# Refining a nanobody against a Sorangium arrestin-like protein

The target is an arrestin-like N-terminal domain-containing protein from Sorangium cellulosum, and the binder is a nanobody. All structures and outcomes here are computed, and none has been confirmed by experiment.

Target sequence: MAGRARRRGDRARRGRAVSARATIDLAGDRASYEAGEELAGVVRLTTLPGRPVPRVELAVLWLTEGRGSTDTGVVHAEVLTEGQQEAPAEGFSFRARLPLLPRSYRGDLIEIRWLVRVRCSAGLMKDDLIYDQPIIVR

Starting nanobody: DVQLVESGGGVVQPGGSLRLSCVASGYTIRNSDMGWYRQAPGKEREKVAHINVFSSAEYADSAKGRFTISRDESKNTVYLQMNSLRPEDTAAYYCRAFNWVGRDYYWGQGTLVTVSS

Predicted structure:
Amino acid sequence: MAGRARRRGDRARRGRAVSARATIDLAGDRASYEAGEELAGVVRLTTLPGRPVPRVELAVLWLTEGRGSTDTGVVHAEVLTEGQQEAPAEGFSFRARLPLLPRSYRGDLIEIRWLVRVRCSAGLMKDDLIYDQPIIVR
Amino acid sequence: DVQLVESGGGVVQPGGSLRLSCVASGYTIRNSDMGWYRQAPGKEREKVAHINVFSSAEYADSAKGRFTISRDESKNTVYLQMNSLRPEDTAAYYCRAFNWVGRDYYWGQGTLVTVSS
Repeated sequence: MAGRARRRGDRARRGRAVSARATIDLAGDRASYEAGEELAGVVRLTTLPGRPVPRVELAVLWLTEGRGSTDTGVVHAEVLTEGQQEAPAEGFSFRARLPLLPRSYRGDLIEIRWLVRVRCSAGLMKDDLIYDQPIIVR
Repeated sequence: DVQLVESGGGVVQPGGSLRLSCVASGYTIRNSDMGWYRQAPGKEREKVAHINVFSSAEYADSAKGRFTISRDESKNTVYLQMNSLRPEDTAAYYCRAFNWVGRDYYWGQGTLVTVSS
């Protein structure tokens, strides 16, 4: 059974029950940053009762969108936990220094967007659960 | 479209070595986490090795010291060098990709490794 697997259940986008949900709370409730500045925040996780916390990973990345192919740059990535019995009450803290380039940009032909992205393992044969927090890098 | 194609599997005696390759097409591995997984008959698929976008590698306890994951972005290829093979390494080996842009994962078809005397 070769090739790509793209898993899209009927309930994937309409609030289907999931083993974990994540929120990304940026320090100071900020959404906009200067290039070169440190970005900080906390990832808070909620799991179904009796279910352990899965492996959780975080990245800070930019991507291009527009008329051409999509490109991306991952500027920070870390494993917040390999998995554990309970989510910590304080959540999972993270810090990342933003590079000097690229900056957020919206033009006629291309857009550069920045985001903090969390992925939670949902099981080996299932798509990971993805949670995003947009930011602006000036 | 995205395709991952594994090769390099075969039959080898205990103590032998194999090098698996996973060639990606329609997809650049530069911005992706890549991994090798295996599934023996009657068992669940398990992680063997993982390499992130910064080339940091992780290994399952069963693979540490014997297996090495690496990537060659110029050939859009991920490798698994397997040394000191044991009969319990017998399995289908699968390449997996996760691009941080997308919300989906990709799997190859697998390549069979048989370790027997």

Residues are numbered sequentially along each chain, without an antibody numbering scheme. The starting design, our first lead, sits across the target's strands. Its CDR3 lays W100 against target E57, L58, A59, L61, V74, R117 and R119, while CDR2 covers the strand from target V74 to A77. Framework residues reach target loops around R4 and L124.

## 1. V53P

Binder V53, in CDR2, rests against target V74. Predicted annotation for V53P: affinity-reducing. The variant has no reliable pose, so contacts cannot explain the result. Proline restricts the backbone, which may not suit this particular background. The starting design remains the lead.

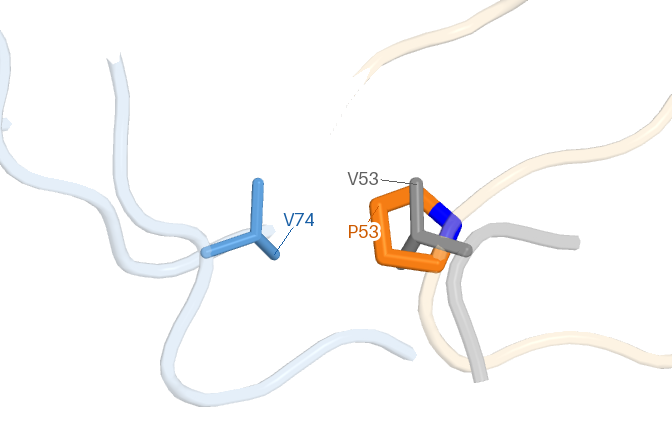
V53P beside target V74, with the old side chain in gray, the new one in orange and the target in blue. Only one of the repeated predictions is pictured each time, with dashes for its possible hydrogen bonds; a bond that most other predictions lack is treated as absent in the text.

## 2. V101E

In CDR3, binder V101 touches target T72 and makes a backbone hydrogen bond to target R117. Our model suggests that V101E leaves recognition about the same. Glutamate keeps both contacts and hydrogen-bonds to T72, while binder N31 gains contacts with target V74. Repulsion from nearby target D71 may cancel these gains. Valine stays.

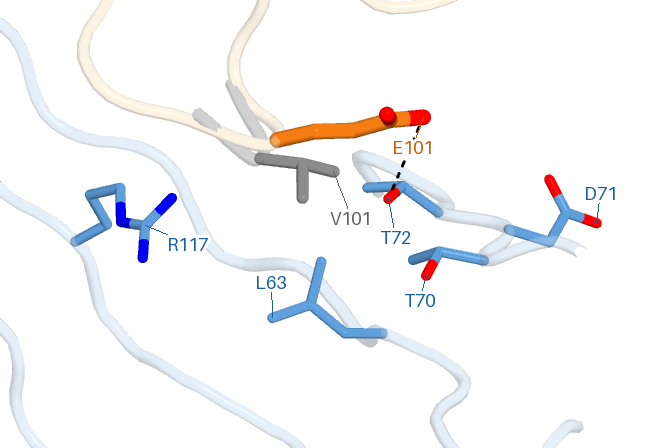
V101E with target L63, T70, D71, T72 and R117.

## 3. Y105A

Binder Y105, in CDR3, lies along target M125, K126 and D127 and hydrogen-bonds to the M125 backbone. Introducing Y105A lowers predicted affinity. No dependable pose emerges, plausibly because a methyl group cannot cover the loop as a ring does. The replacement is dropped.

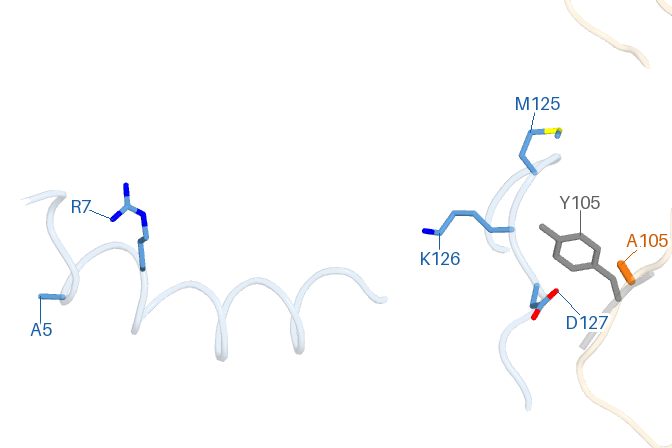
Y105A with target A5, R7, M125, K126 and D127.

## 4. Y105F

This replacement removes only the hydroxyl from the same tyrosine. Predicted annotation for Y105F: affinity-neutral. The hydrogen bond disappears, but the ring still covers target M125 to D127, and binder F98 picks up target D128. In this pose the ring seems to matter more than the hydroxyl. The lead is unchanged.

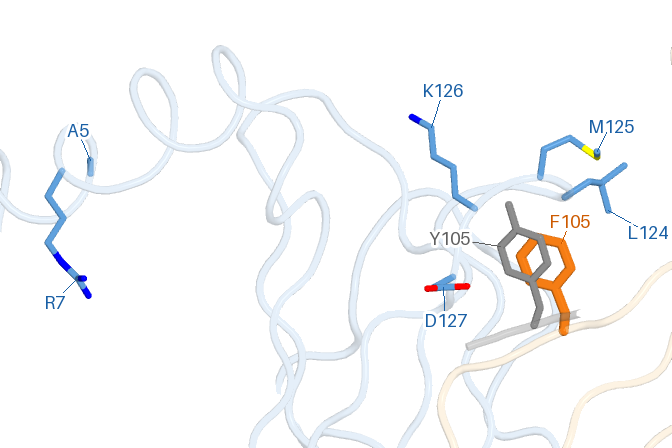
Y105F with target A5, R7 and L124 to D127.

## 5. F54D and Y105L

Binder F54, in CDR2, spans target V74 to A77, and Y105 covers target M125 to D127. Our model suggests that F54D with Y105L hinders recognition, and it cannot place the variant with confidence. Losing two aromatic surfaces could be responsible, but neither replacement can be blamed alone. Both are discarded.

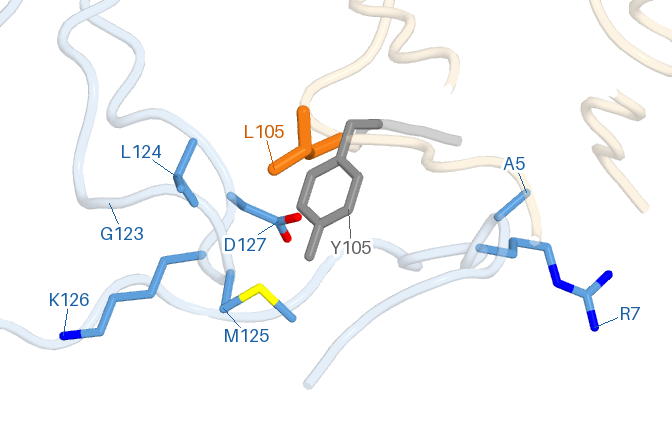
Y105L with target A5, R7 and G123 to D127.

## 6. R96Y

At the base of CDR3, binder R96 only grazes target L124, K126 and D128. Introducing R96Y raises predicted affinity. Tyrosine settles against target M125, and an aromatic ring probably suits that hydrophobic side chain better than a charged arginine does.

The interface also shifts. Binder N31 gains contacts along target T72 to V74, binder Y37 and R45 leave target L124, and binder Y105 loses its bond to the M125 backbone. This variant becomes the current lead.

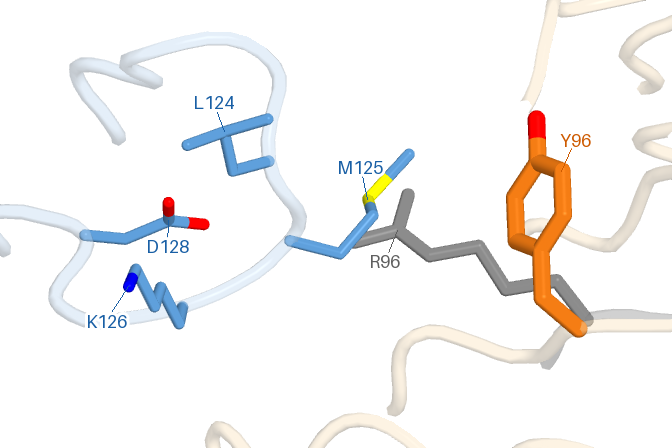
R96Y with target L124, M125, K126 and D128.

## 7. F54P

In the current lead, binder F54 lies on target V75, H76 and A77. Predicted annotation for F54P: affinity-reducing. Proline makes no lasting contact, suggesting that this position needs a side chain that reaches the strand. Binder Y96 gains a hydrogen bond to target R119, while Y105 loses its bonds to target R119 and D128. Phenylalanine stays.

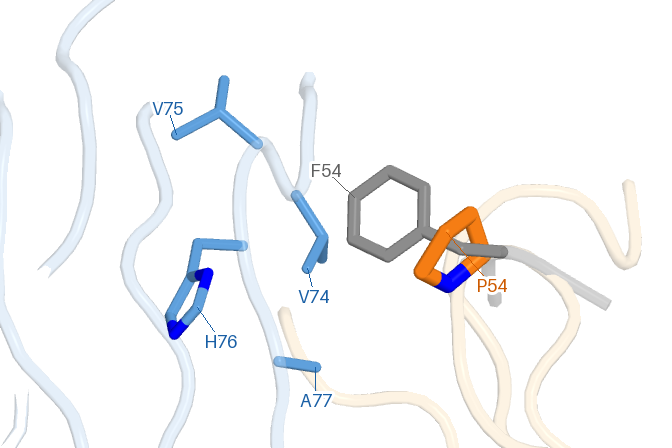
F54P with target V74 to A77.

## 8. V53L

Binder V53 still sits against target V74. Our model suggests that V53L severely hinders recognition. No trustworthy pose is found, so we can only guess that the longer side chain crowds a tight spot. The current lead stands.

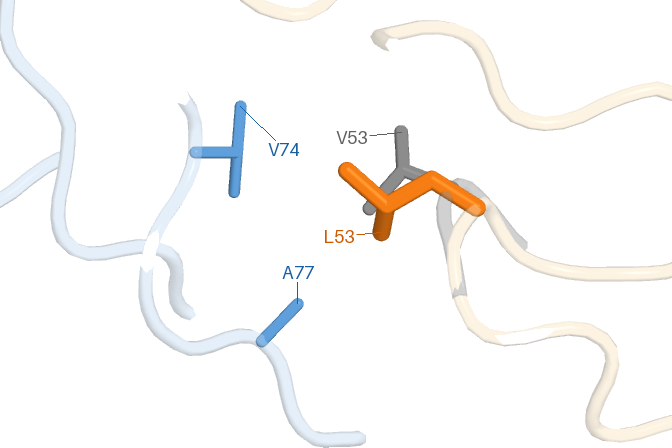
V53L with target V74 and A77.

## 9. Y105F

In the current lead, binder Y105 hydrogen-bonds to target R119 and D128 and touches target M125 and D128. Introducing Y105F here sharply lowers predicted affinity and leaves the pose uncertain. The hydroxyl that was dispensable in variant 4 has different partners after R96Y and may now help hold the loop in place. Tyrosine is retained.

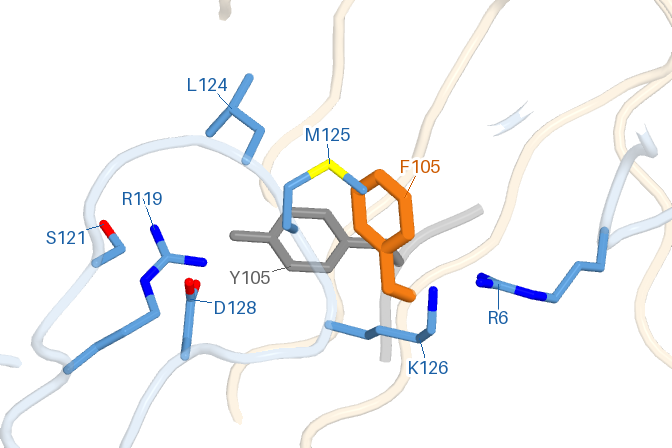
Y105F with target R6, R119, S121, L124 to K126 and D128.

## 10. F98Y and W100F

In CDR3, binder F98 leans on target R119. Binder W100 contacts target E57 to A59, V74, R117 and R119, with a backbone hydrogen bond to R117. Predicted annotation for F98Y with W100F: strongly affinity-reducing. The model finds no convincing pose. A smaller ring may underfill the tryptophan's broad site, although the added hydroxyl at 98 could contribute too. Neither is kept.

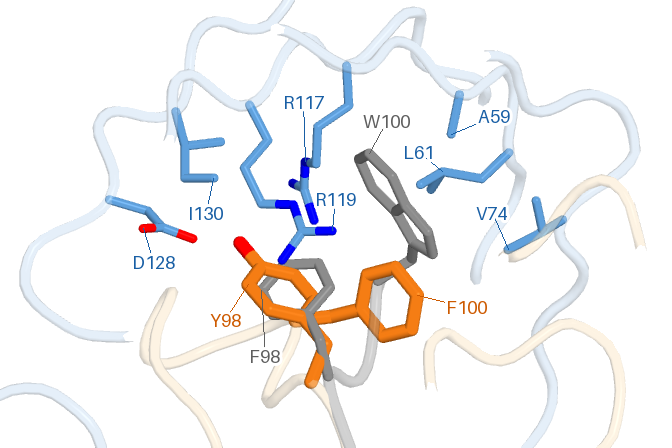
W100F and F98Y, laid onto the earlier design's pose, with target A59, L61, V74, R117, R119, D128 and I130.

## 11. V53P

Binder V53, resting on target V74, is again replaced by proline, now alongside R96Y. Our model suggests that V53P enhances recognition. Proline itself only brushes target V74 and A77, but other binder residues engage: K47 forms a salt bridge with target E82, H50 hydrogen-bonds to target R55, and N52 bonds to the target A77 backbone. Binder Y105 loses its bond to target R119.

Proline may hold CDR2 in a shape that suits the shifted interface. The contrast with variant 1 shows why a replacement must be judged in its background. This is the new lead.

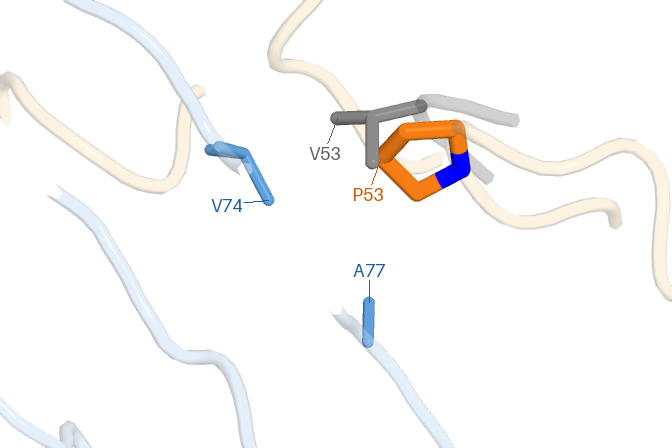
V53P with target V74 and A77.

## 12. F54L

Binder F54 now covers target V74 to A77. Introducing F54L raises predicted affinity. Leucine touches only V75 and H76, while binder N52 closes onto A77 and P53 onto V74. Binder V101 leaves target L61. Leucine probably keeps the hydrophobic reach that proline lacked at 54 while letting its neighbours move closer. The lead takes up F54L.

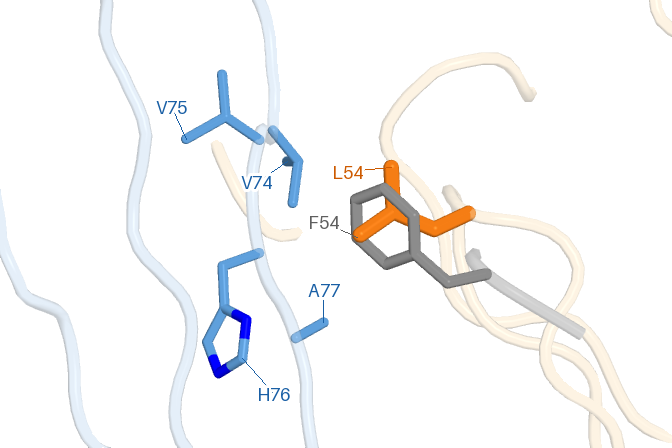
F54L with target V74 to A77.

## 13. R30L

In CDR1, binder R30 forms a salt bridge with target D71 and a hydrogen bond to the target T72 backbone. Predicted annotation for R30L: affinity-neutral. Leucine holds no stable contact, so those polar links seem to add little, perhaps because water competes for them. Arginine stays.

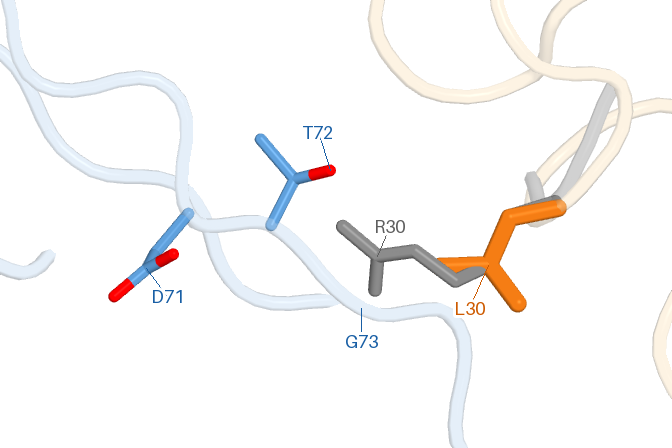
R30L with target D71, T72 and G73.

## 14. R30P

The same arginine, linked to target D71 and T72, becomes proline. Our model suggests that R30P hinders recognition. Proline loses the same contacts as leucine, so the extra cost probably comes from constraining the CDR1 backbone. The lead is unchanged.

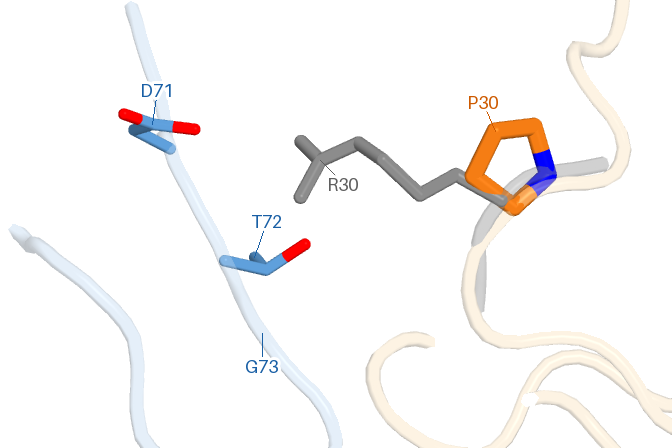
R30P with target D71, T72 and G73.

## 15. Y106L

Binder Y106, in CDR3, lies against A5 and R6 near the target's N-terminus. Introducing Y106L lowers predicted affinity. Leucine fails to hold this segment, which may need a broad ring to rest on. Binder Y105 and W107 gain contact with target M125, but binder H50 loses its hydrogen bond to target R55. The replacement is dropped.

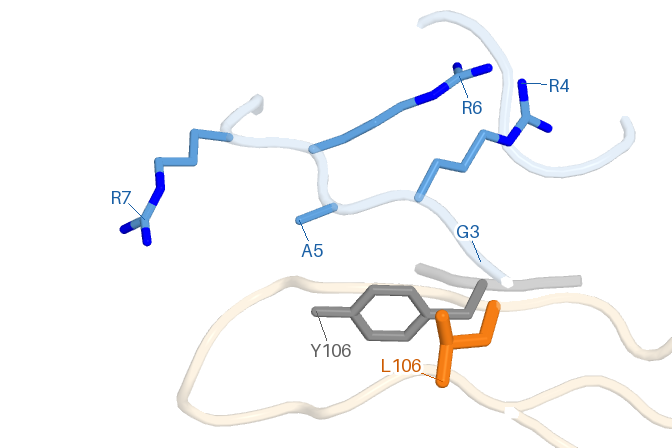
Y106L with target G3 to R7.

## 16. D33S and E58D

Binder D33, in CDR1, sits near the like-charged target E57. Binder E58, in CDR2, forms a salt bridge with target R55 close to target E82. Predicted annotation for D33S with E58D: affinity-enhancing.

Serine makes only light contact with E57, and aspartate keeps the salt bridge, still near E82. Binder H50 gains packing on target R55 and F98 on target I130, while N31 leaves target G73. Relief of repulsion at 33 is a plausible cause, but the replacements are not tested separately. Both enter the lead.

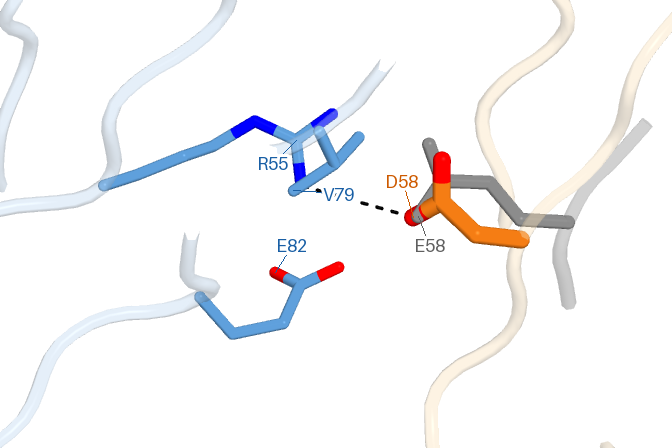
E58D with target R55, V79 and E82.

## 17. F98Y and R103E

Binder F98 contacts target R119 and I130. Binder R103, also in CDR3, lies against target I130 and the like-charged R117. Our model suggests that F98Y with R103E hinders recognition. Glutamate forms a salt bridge with R117 but approaches the acidic target D132, and tyrosine keeps R119 while losing I130. Either drawback might outweigh the new bridge. Neither replacement is kept.

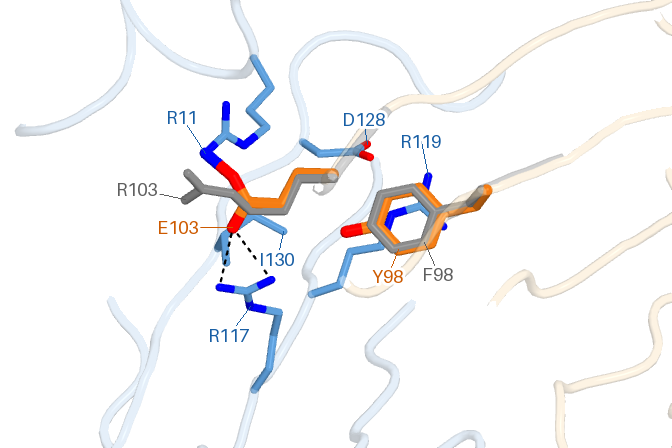
R103E and F98Y with target R11, R117, R119, D128 and I130.

## What the predictions favor

The best design is variant 16, carrying D33S, V53P, F54L, E58D and R96Y. Its interface is modelled with confidence, and its predicted binding is far better than that of the start.

Final nanobody: DVQLVESGGGVVQPGGSLRLSCVASGYTIRNSSMGWYRQAPGKEREKVAHINPLSSADYADSAKGRFTISRDESKNTVYLQMNSLRPEDTAAYYCYAFNWVGRDYYWGQGTLVTVSS

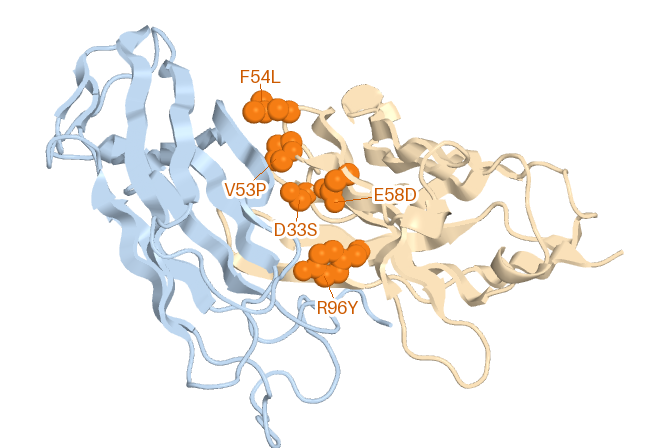
The whole final complex, with the target in pale blue, the binder in pale orange and the changed side chains as orange spheres.

The predictions favor an aromatic CDR3. Binder W100 spans the strands at target A59, V74, R117 and R119, F98 meets target R119 and I130, and Y96 covers target M125. Binder Y105 and Y106 reach target K126, R6 and A5. Smaller side chains at 105 and 106 fare poorly, and even the hydroxyl at 105 can matter.

Along target V74 to A77, the model prefers compact hydrophobic residues: proline at binder 53, once Y96 is present, and leucine at 54. It also favors neutral serine at 33 beside target E57, together with aspartate at 58 facing target R55.

The replacements to avoid are leucine at 53 and proline at 30 or 54, along with the tested pairs that alter F98 together with W100 or R103. A new salt bridge or hydrogen bond does not guarantee a predicted gain, especially when it places an acidic side chain near target D71 or D132.